Side-chain replacements in a minibinder for ribosomal protein uL22

The target was large ribosomal subunit protein uL22 from Verrucomicrobiota.

Target sequence: MEILAVTKGVRMSPLKVRAVTTQIQGMHALEAQALLANVPRKSARLVSKTLKSAMANAENIIDEWKVEDLRDRISELEQKVSSTNNKKTRRSSQAKIDAYQSFIDSPHKLEQTMLYIKEATVGDAPTMKRWRPRARGSASPILKRSCHIRIVLTDQI

Starting binder, 92 residues: DRIKYKKIRILKVLLRIIKRYGDGGDPLFGRIIRLIRRLIRLLKKDDDSEKNKRRIRRLFRRLIRLLRKLKKKGKLSPVIKKFIEELKKLIQ

The two are predicted to dock like this:
């Protein structure tokens, strides 16, 4: 089973953040949390926030998802998939079915101590220009880079 | 057997964290490392006797006590808290 968290619009250079996400790729989630807590860089704190969000998403699934309730929901969604002509609705309903089925079919109970970082990636986001005042009424540009932080956790070996 | 492998897997992850980020000058880390290694060895043995099960359970309780001392010192506290919670579930 995979758990996703994305933090968009992070005001940090993608290169600086990629240095951190590369270090935690494939690592156990709690081990990565310990590593990030011991790195005194803002980029590490930003990645740590996204990791904590992914782990919180996993905790919500653990607390709220029940196999018997999901089986009923899958049956309802399968009826919707077979009766709708709308491709967008069919894809959305099928994605929910696949996620619920992955939870039901899991060979072991989802637990935070068994989560690994499957993907830790950084996407480019729009660069902003800021203008720094100069003497004699002129201004010069300042480029402010930003990025998106994406973390995928898995409970599979 | 699935619970046995889960115990070993959790102990191995905890061992890596303690060895990598622990303060080598604090003797508590050495005690925790030796206890984790001892537990892994006992869990790998094919000994399902009640005497061995009680021994393993006693050693897990000791590990939890040592981890609580480590948490009180503020070292790796949030990570250690999660391991204590999970270990308590596993030994019930």
């Amino acid at each position: 089973m995979e758990i996703l968290a994305v933090t968009k619009g992070v005001r940090m250079s993608p290169l600086k953040v990629r240095a951190v996400t590369t270090q935690i790729q494939g690592m156990h989630a709690l081990e990565a949390q310990a590593l990030l807590a011991n790195v005194p860089r803002k980029s590490a704190r930003l990645v740590s926030k996204t990791l904590k969000s992914a782990m919180a998403n996993a905790e919500n699934i653990i607390d709220e998802w029940k196999v018997e309730d999901l089986r009923d929901r899958i049956s309802e969604l399968e009826q919707k998939v077979s009766s709708t002509n709308n491709k967008k609705t069919r894809r959305s309903s099928q994605a929910k079915i696949d996620a619920y089925q992955s939870f039901i079919d899991s060979p072991h109970k989802l637990e935070q101590t068994m989560l690994y970082i499957k993907e830790a990636t950084v996407g480019d986001a729009p660069t902003m220009k800021r203008w720094r005042p100069r003497a004699r009424g002129s201004a010069s540009p300042i480029l402010k880079r930003s990025c998106h932080i994406r973390i995928v956790l898995t409970d599979q070996i | 057997d699935r619970i046995k492998y889960k115990k070993i897997r959790i102990l191995k992850v905890l061992l890596r964290i303690i060895k990598r980020y622990g303060d080598g000058g604090d003797p508590l880390f050495g005690r925790i490392i030796r206890l984790i290694r001892r537990l892994i060895r006992l869990l790998k043995k094919d000994d399902d006797s009640e005497k061995n099960k009680r021994r393993i359970r006693r050693l897990f309780r000791r590990l939890i006590r040592l981890l609580r001392k480590l948490k009180k010192k503020g070292k790796l506290s949030p990570v250690i808290k999660k391991f204590i919670e999970e270990l308590k579930k596993l030994i019930q």

All structures and binding effects described here were predicted by computation, and none was measured.

The first candidate changed the binder's lysine 82 to leucine, in helix 4. The starting design had no dependable placement on the target, so Lys82 had no known partners. Predicted binding was about the same. The placement remained uncertain, and the starting design stayed the running best.

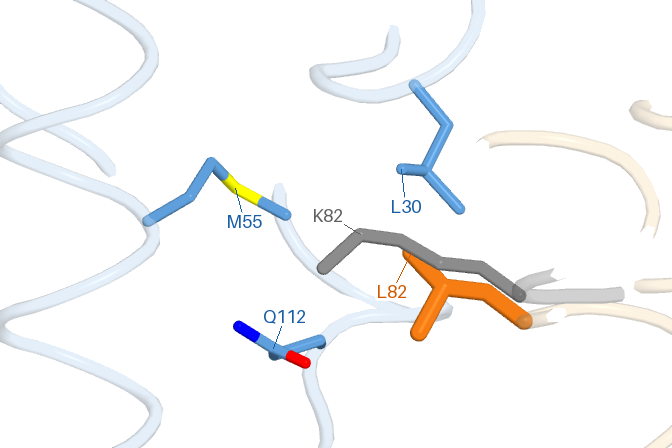
Lysine 82 to leucine, with the old side chain in gray, the new one in orange, and target residues Leu30, Met55 and Gln112 in blue. In every panel, a dashed line is a polar contact in that particular model; only those that persist from model to model count as bonds in the text.

In binder helix 1, arginine 16 to tyrosine exchanged a flexible positive side chain, also without known partners, for an aromatic ring. This was computed to be unfavorable and was dropped. With neither version reliably docked, contacts could not explain why.

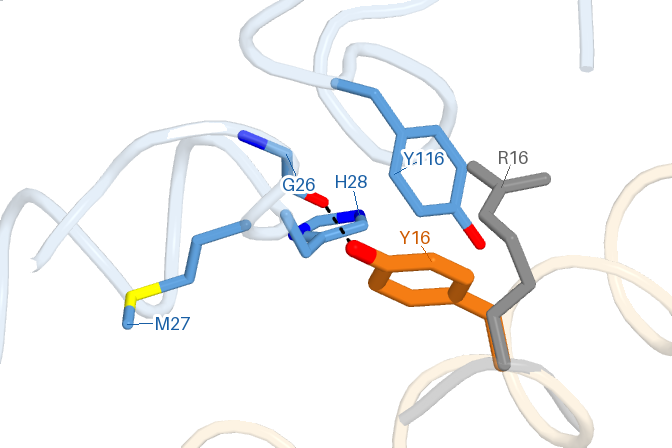
Arginine 16 to tyrosine, with the old binder overlaid on the new pose, near target Gly26, Met27, His28 and Tyr116.

Three replacements in helix 1 came together: arginine 9 to histidine, valine 13 to isoleucine and arginine 20 to histidine. None of the old residues had an established contact. Predicted binding hardly moved, the binder still lacked a clear position, and the set was not kept.

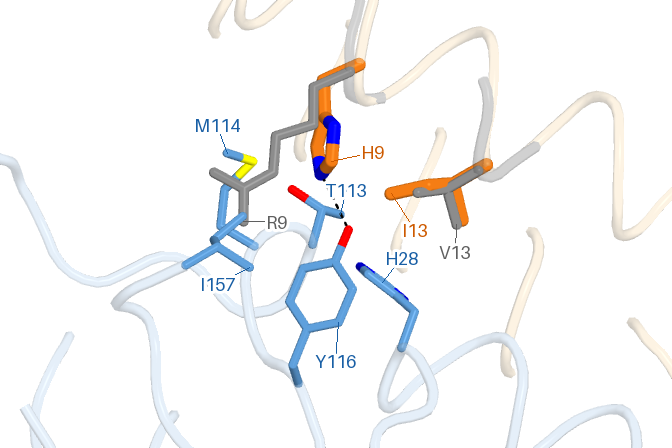
Arginine 9 to histidine and valine 13 to isoleucine, with target His28, Thr113, Met114 and Tyr116.

The next candidate paired arginine 2 to glutamate, in a loop at the start of the binder, with valine 79 to arginine in helix 4. What the old side chains touched was unknown. The pair gave weaker predicted binding and was discarded. The docking stayed unresolved, and neither replacement could be singled out.

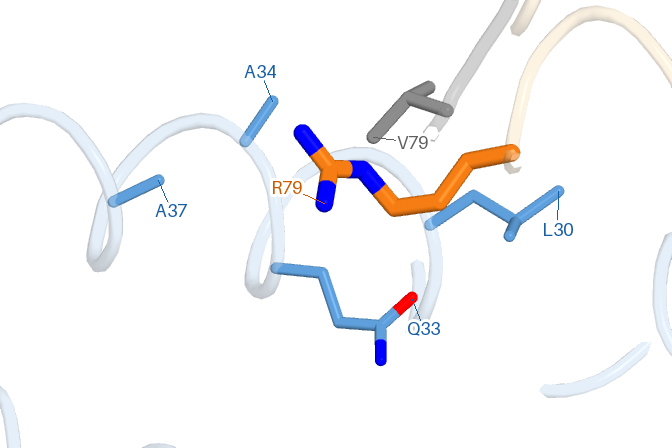
Valine 79 to arginine, with target Leu30, Gln33, Ala34 and Ala37.

Arginine 16 to lysine kept the positive charge at a binder position whose partners were still undefined. It was computed to be roughly neutral and was not adopted. Since tyrosine had fared worse here, the charge may have mattered more than the exact side chain, though there was no reliable structure to support that reading.

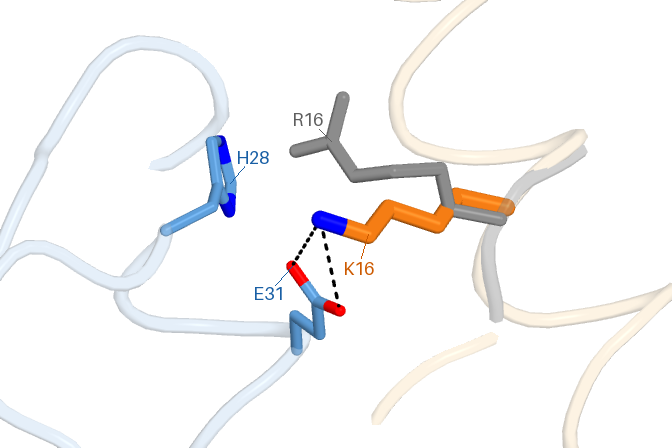
Arginine 16 to lysine, with target His28 and Glu31.

Another candidate combined lysine 6 to glycine in helix 1 with leucine 76 to valine and proline 78 to lysine in helix 4, all at positions without assigned contacts. Predicted binding was essentially unchanged. No trustworthy arrangement emerged, and the starting design remained the running best.

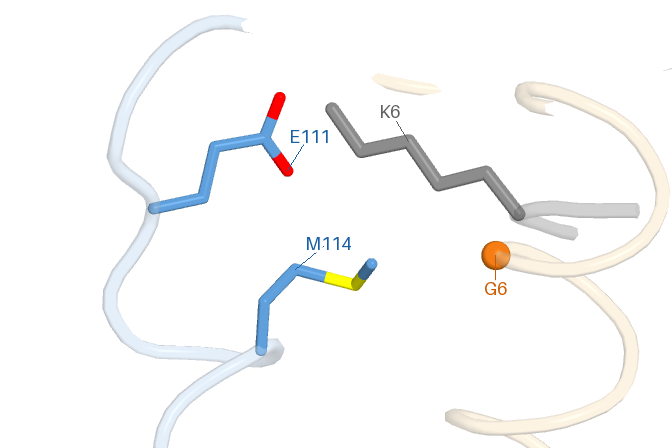
Lysine 6 to glycine, with target Glu111 and Met114.

Proline 78 to aspartate and glutamate 85 to lysine both altered helix 4, where the old residues again had no known partners. Predicted binding was stronger, and this became the running best. The binder now took a well-defined position, with Asp78 grazing the target's Gln33 and Lys85 forming a salt bridge to the target's Glu59. Reversing the charge at 85 plausibly suited that acidic neighbor, and removing proline may have altered the start of the helix, but the two effects were not separated.

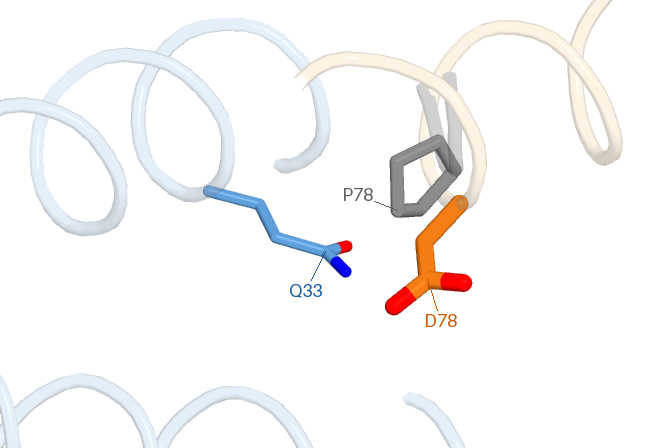
Proline 78 to aspartate, with target Gln33.

Lysine 75 to tyrosine, lysine 82 to arginine and phenylalanine 83 to glutamine followed as a group. The binder's loop residue Lys75 had brushed target Ala37 and Asn38, Lys82 had rested against target Leu30 and Met55, and Phe83 also lay on Leu30. The group was computed to be strongly unfavorable and was rejected. The binder lost its defined position. Putting a polar amide in place of the ring covering Leu30 was a plausible cause, although the other replacements may have contributed.

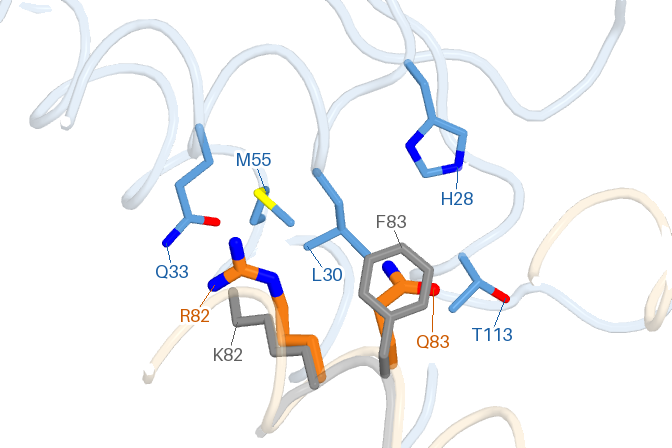
Lysine 82 to arginine and phenylalanine 83 to glutamine, overlaid on the earlier pose, with target His28, Leu30, Gln33, Met55 and Thr113.

Valine 13 to isoleucine was then tried alone, at a helix 1 position that leaned on the target's His28. The replacement was computed to be favorable and joined the running best. Ile13 kept that contact, while binder Arg9 gained a hydrogen bond to target Tyr116 and binder Lys75 settled against target Ala37. The extra carbon probably improved the fit around His28. The same replacement had shown no benefit earlier, but it then had two companions and a binder with no settled position.

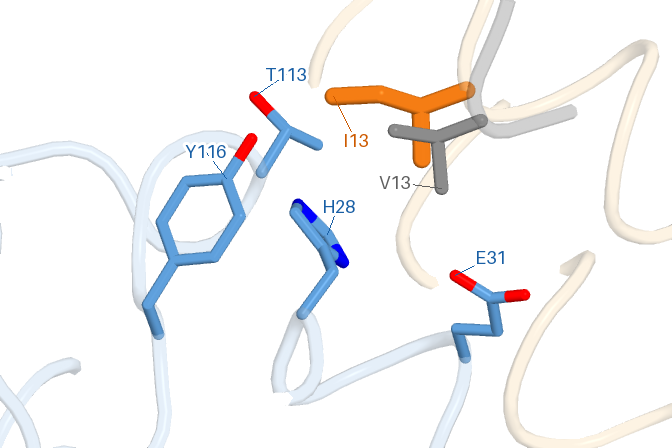
Valine 13 to isoleucine, with target His28, Glu31, Thr113 and Tyr116.

Glutamate 86 to isoleucine changed a helix 4 residue that touched Thr113 and sat near Glu111, both in a target loop. Predicted binding grew stronger, and the replacement was carried forward. Ile86 lay against target Gln112, and removing a negative charge beside another likely relieved repulsion. Helix 1 contacts shifted too: binder Ile17 moved from target Leu30 to Ala34, while binder Ile10 and Arg16 lost their packing against target Met114 and Glu31, respectively.

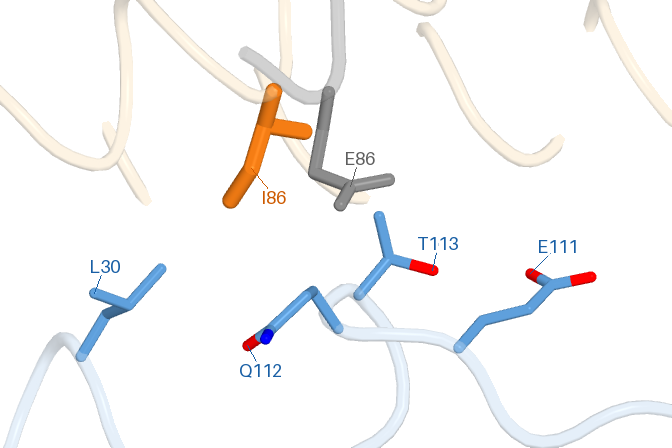
Glutamate 86 to isoleucine, with target Leu30, Glu111, Gln112 and Thr113.

The next candidate made three replacements: isoleucine 10 to leucine, leucine 76 to tyrosine and phenylalanine 83 to tryptophan. The old side chains had rested on the target's Thr113, Ala34 and Leu30, in that order. Predicted binding was much weaker, so none was kept. Leu10 and Trp83 retained their partners, while Tyr76 left Ala34 to lie against and hydrogen-bond with target Asn38.

Elsewhere, binder Ile13 and Arg16 gained contact with target Glu31, and binder Arg20 with target Leu35. However, binder Lys6 came away from target Glu111, binder Tyr21 left target Leu35, and a salt bridge that had formed between binder Asp78 and target Lys52 broke. The larger rings may have pushed the helices out of their fit, though no single replacement could be blamed.

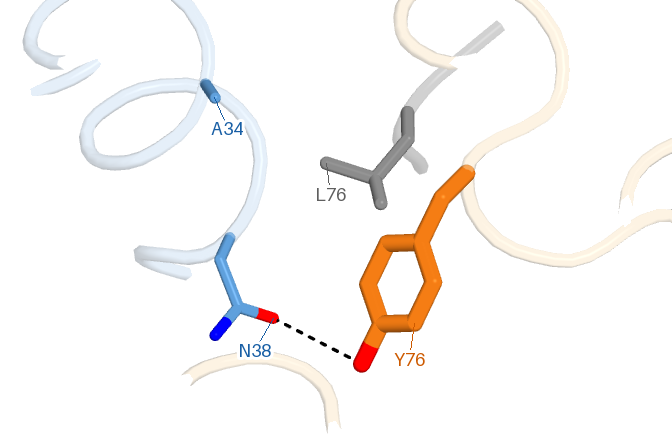
Leucine 76 to tyrosine, with target Ala34 and Asn38.

Lysine 82 to asparagine shortened a binder side chain that lay along target Leu30 and Met55 and by now paired with target Glu59. Predicted binding stayed about level, and the running best kept its lysine. Asn82 still touched Leu30 and made a hydrogen bond to target Gln33, which may have offset the lost contacts.

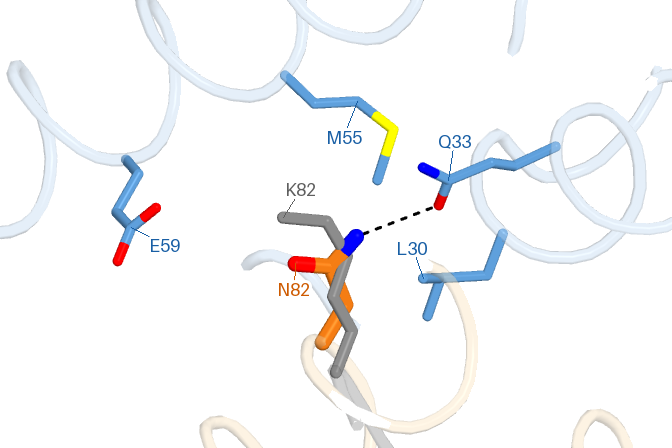
Lysine 82 to asparagine, with target Leu30, Gln33, Met55 and Glu59.

Lysine 4 to alanine and lysine 7 to methionine, in helix 1, accompanied aspartate 78 to tyrosine. Neither lysine had a persistent target contact, whereas Asp78 had its salt bridge to target Lys52. The combination was computed to be favorable, and all three entered the running best. Tyr78 lay against target Gln33 and Lys52, binder Lys82 lost touch with target Met55, and Ala4 and Met7 made no lasting contact. A broad ring over two long side chains may have been worth more than the charge pair, but the tyrosine was not tested without the helix 1 replacements.

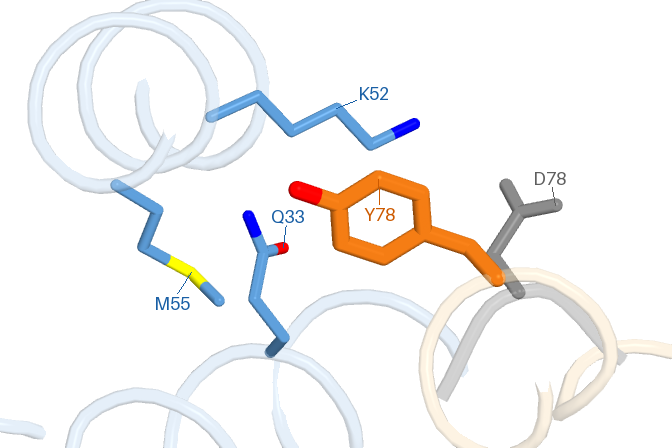
Aspartate 78 to tyrosine, with target Gln33, Lys52 and Met55.

Tyrosine 78 to phenylalanine removed the hydroxyl from the ring resting on target Gln33 and Lys52. This made little difference to predicted binding, and tyrosine stayed. Phe78 held both contacts and also reached target Met55, suggesting that the ring mattered here and the hydroxyl was dispensable.

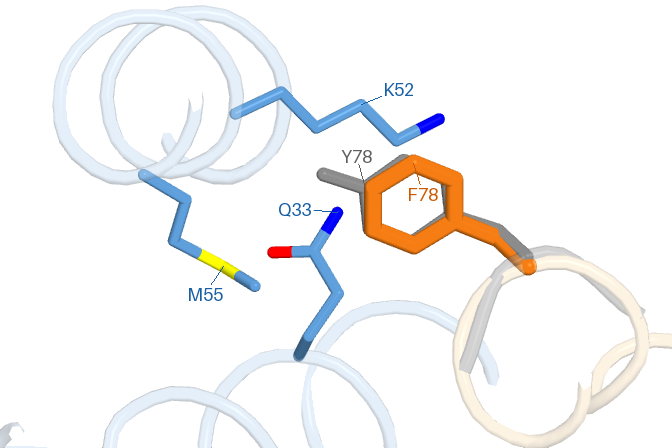
Tyrosine 78 to phenylalanine, with target Gln33, Lys52 and Met55.

Arginine 9 to tyrosine, arginine 16 to glycine and leucine 90 to glutamine made up another candidate. On the target, Arg9 had lain against Met114, Arg16 had formed a salt bridge with Glu31, and Leu90 had lightly touched Thr113. Predicted binding weakened, and the candidate was set aside. Tyr9 kept Met114 and hydrogen-bonded to target Tyr116, and binder Ile86 gained contact with Thr113, but Gly16 and Gln90 had no consistent partners. Glycine removed the salt bridge and tends to destabilize helices, making it a reasonable but unproven suspect.

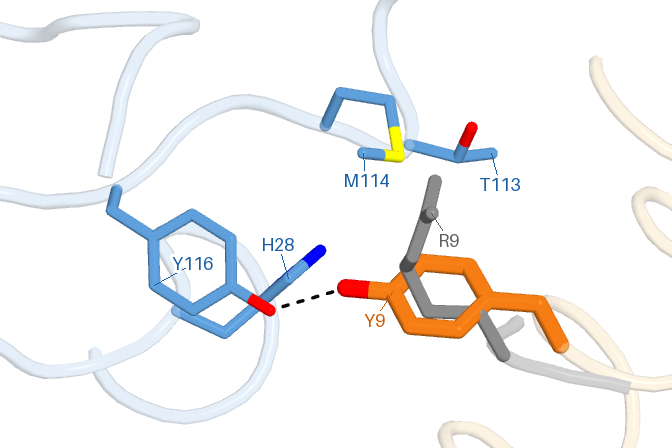
Arginine 9 to tyrosine, with target His28, Thr113, Met114 and Tyr116.

Lysine 82 to glutamine took the charge off a binder residue that touched target Leu30 and paired with target Glu59. The computed effect was negligible, and lysine was retained. Gln82 kept only the Leu30 contact. Together with the asparagine result, this suggested that the salt bridge from position 82 contributed little.

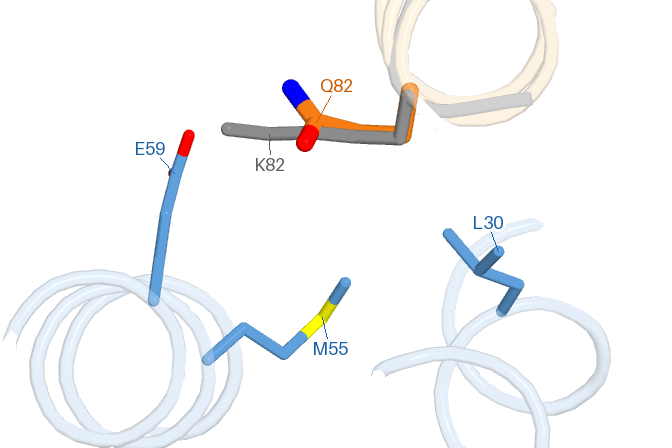
Lysine 82 to glutamine, with target Leu30, Met55 and Glu59.

Tyrosine 21 to arginine replaced a helix 1 ring that covered the target's Ala34, Leu35 and Asn38. Predicted binding was far weaker, and the replacement was rejected. The binder no longer had a reliable position on the target. A flexible, charged side chain was probably a poor substitute for a flat ring on this largely nonpolar patch.

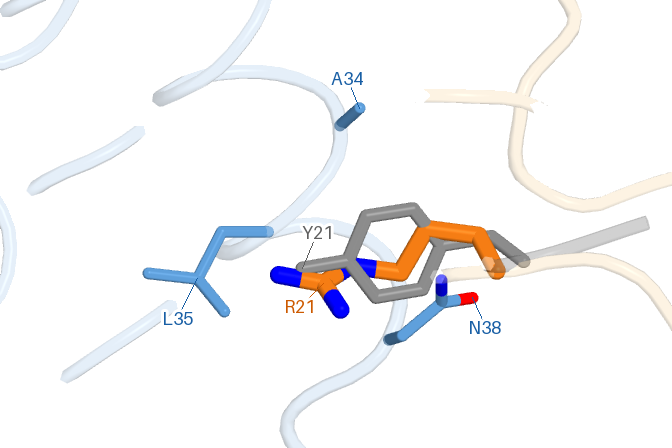
Tyrosine 21 to arginine, with target Ala34, Leu35 and Asn38.

The best design overall carried Ala4, Met7, Ile13, Tyr78, Lys85 and Ile86. Its predicted binding was far stronger than that of the starting design, and its interface was modelled with confidence.

Final binder: DRIAYKMIRILKILLRIIKRYGDGGDPLFGRIIRLIRRLIRLLKKDDDSEKNKRRIRRLFRRLIRLLRKLKKKGKLSYVIKKFIKILKKLIQ

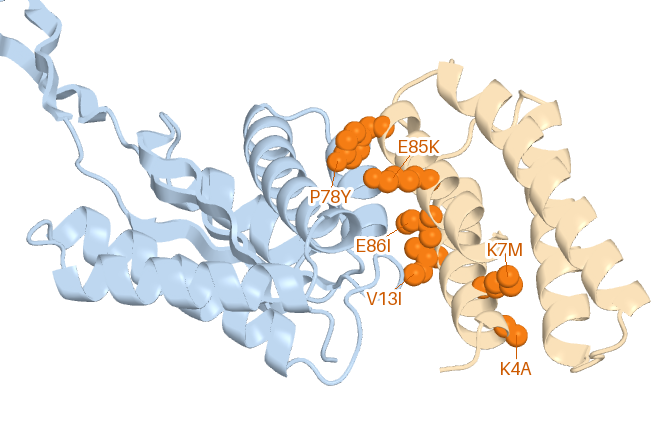
The final complex, with the target in pale blue, the binder in pale orange, and side chains that differ from the start as orange spheres.

For this target, the predictions favored a nonpolar face, formed by binder helices 1 and 4, over the helical stretch from target Leu30 to Asn38. Binder Ile17, Tyr21, Leu76 and Val79 gathered around target Ala34, and binder Phe83 covered target Leu30. The ring at binder position 21 had the clearest individual support. Around this center, the predictions favored isoleucine at 13 against target His28, an uncharged isoleucine at 86 against target Gln112, and tyrosine or phenylalanine at 78 over target Gln33 and Lys52. Binder Arg9 and Ile10 added packing against target Met114 and Thr113.

Positive side chains matched the acidic rim in the model, with binder Lys6, Arg16, Lys82 and Lys89 pairing with target Glu111, Glu31, Glu59 and Asp63, respectively, although position 82 did about as well with a neutral amide. Lys85 came in with the first well-defined complex but had no steady partner in the final one. The predictions argued against arginine at binder position 21 and glutamate at 86, and more tentatively against tyrosine at 16. On the evidence of combined replacements only, they also disfavored glycine at 16, arginine at 79, glutamine at 83, and larger rings at 76 and 83.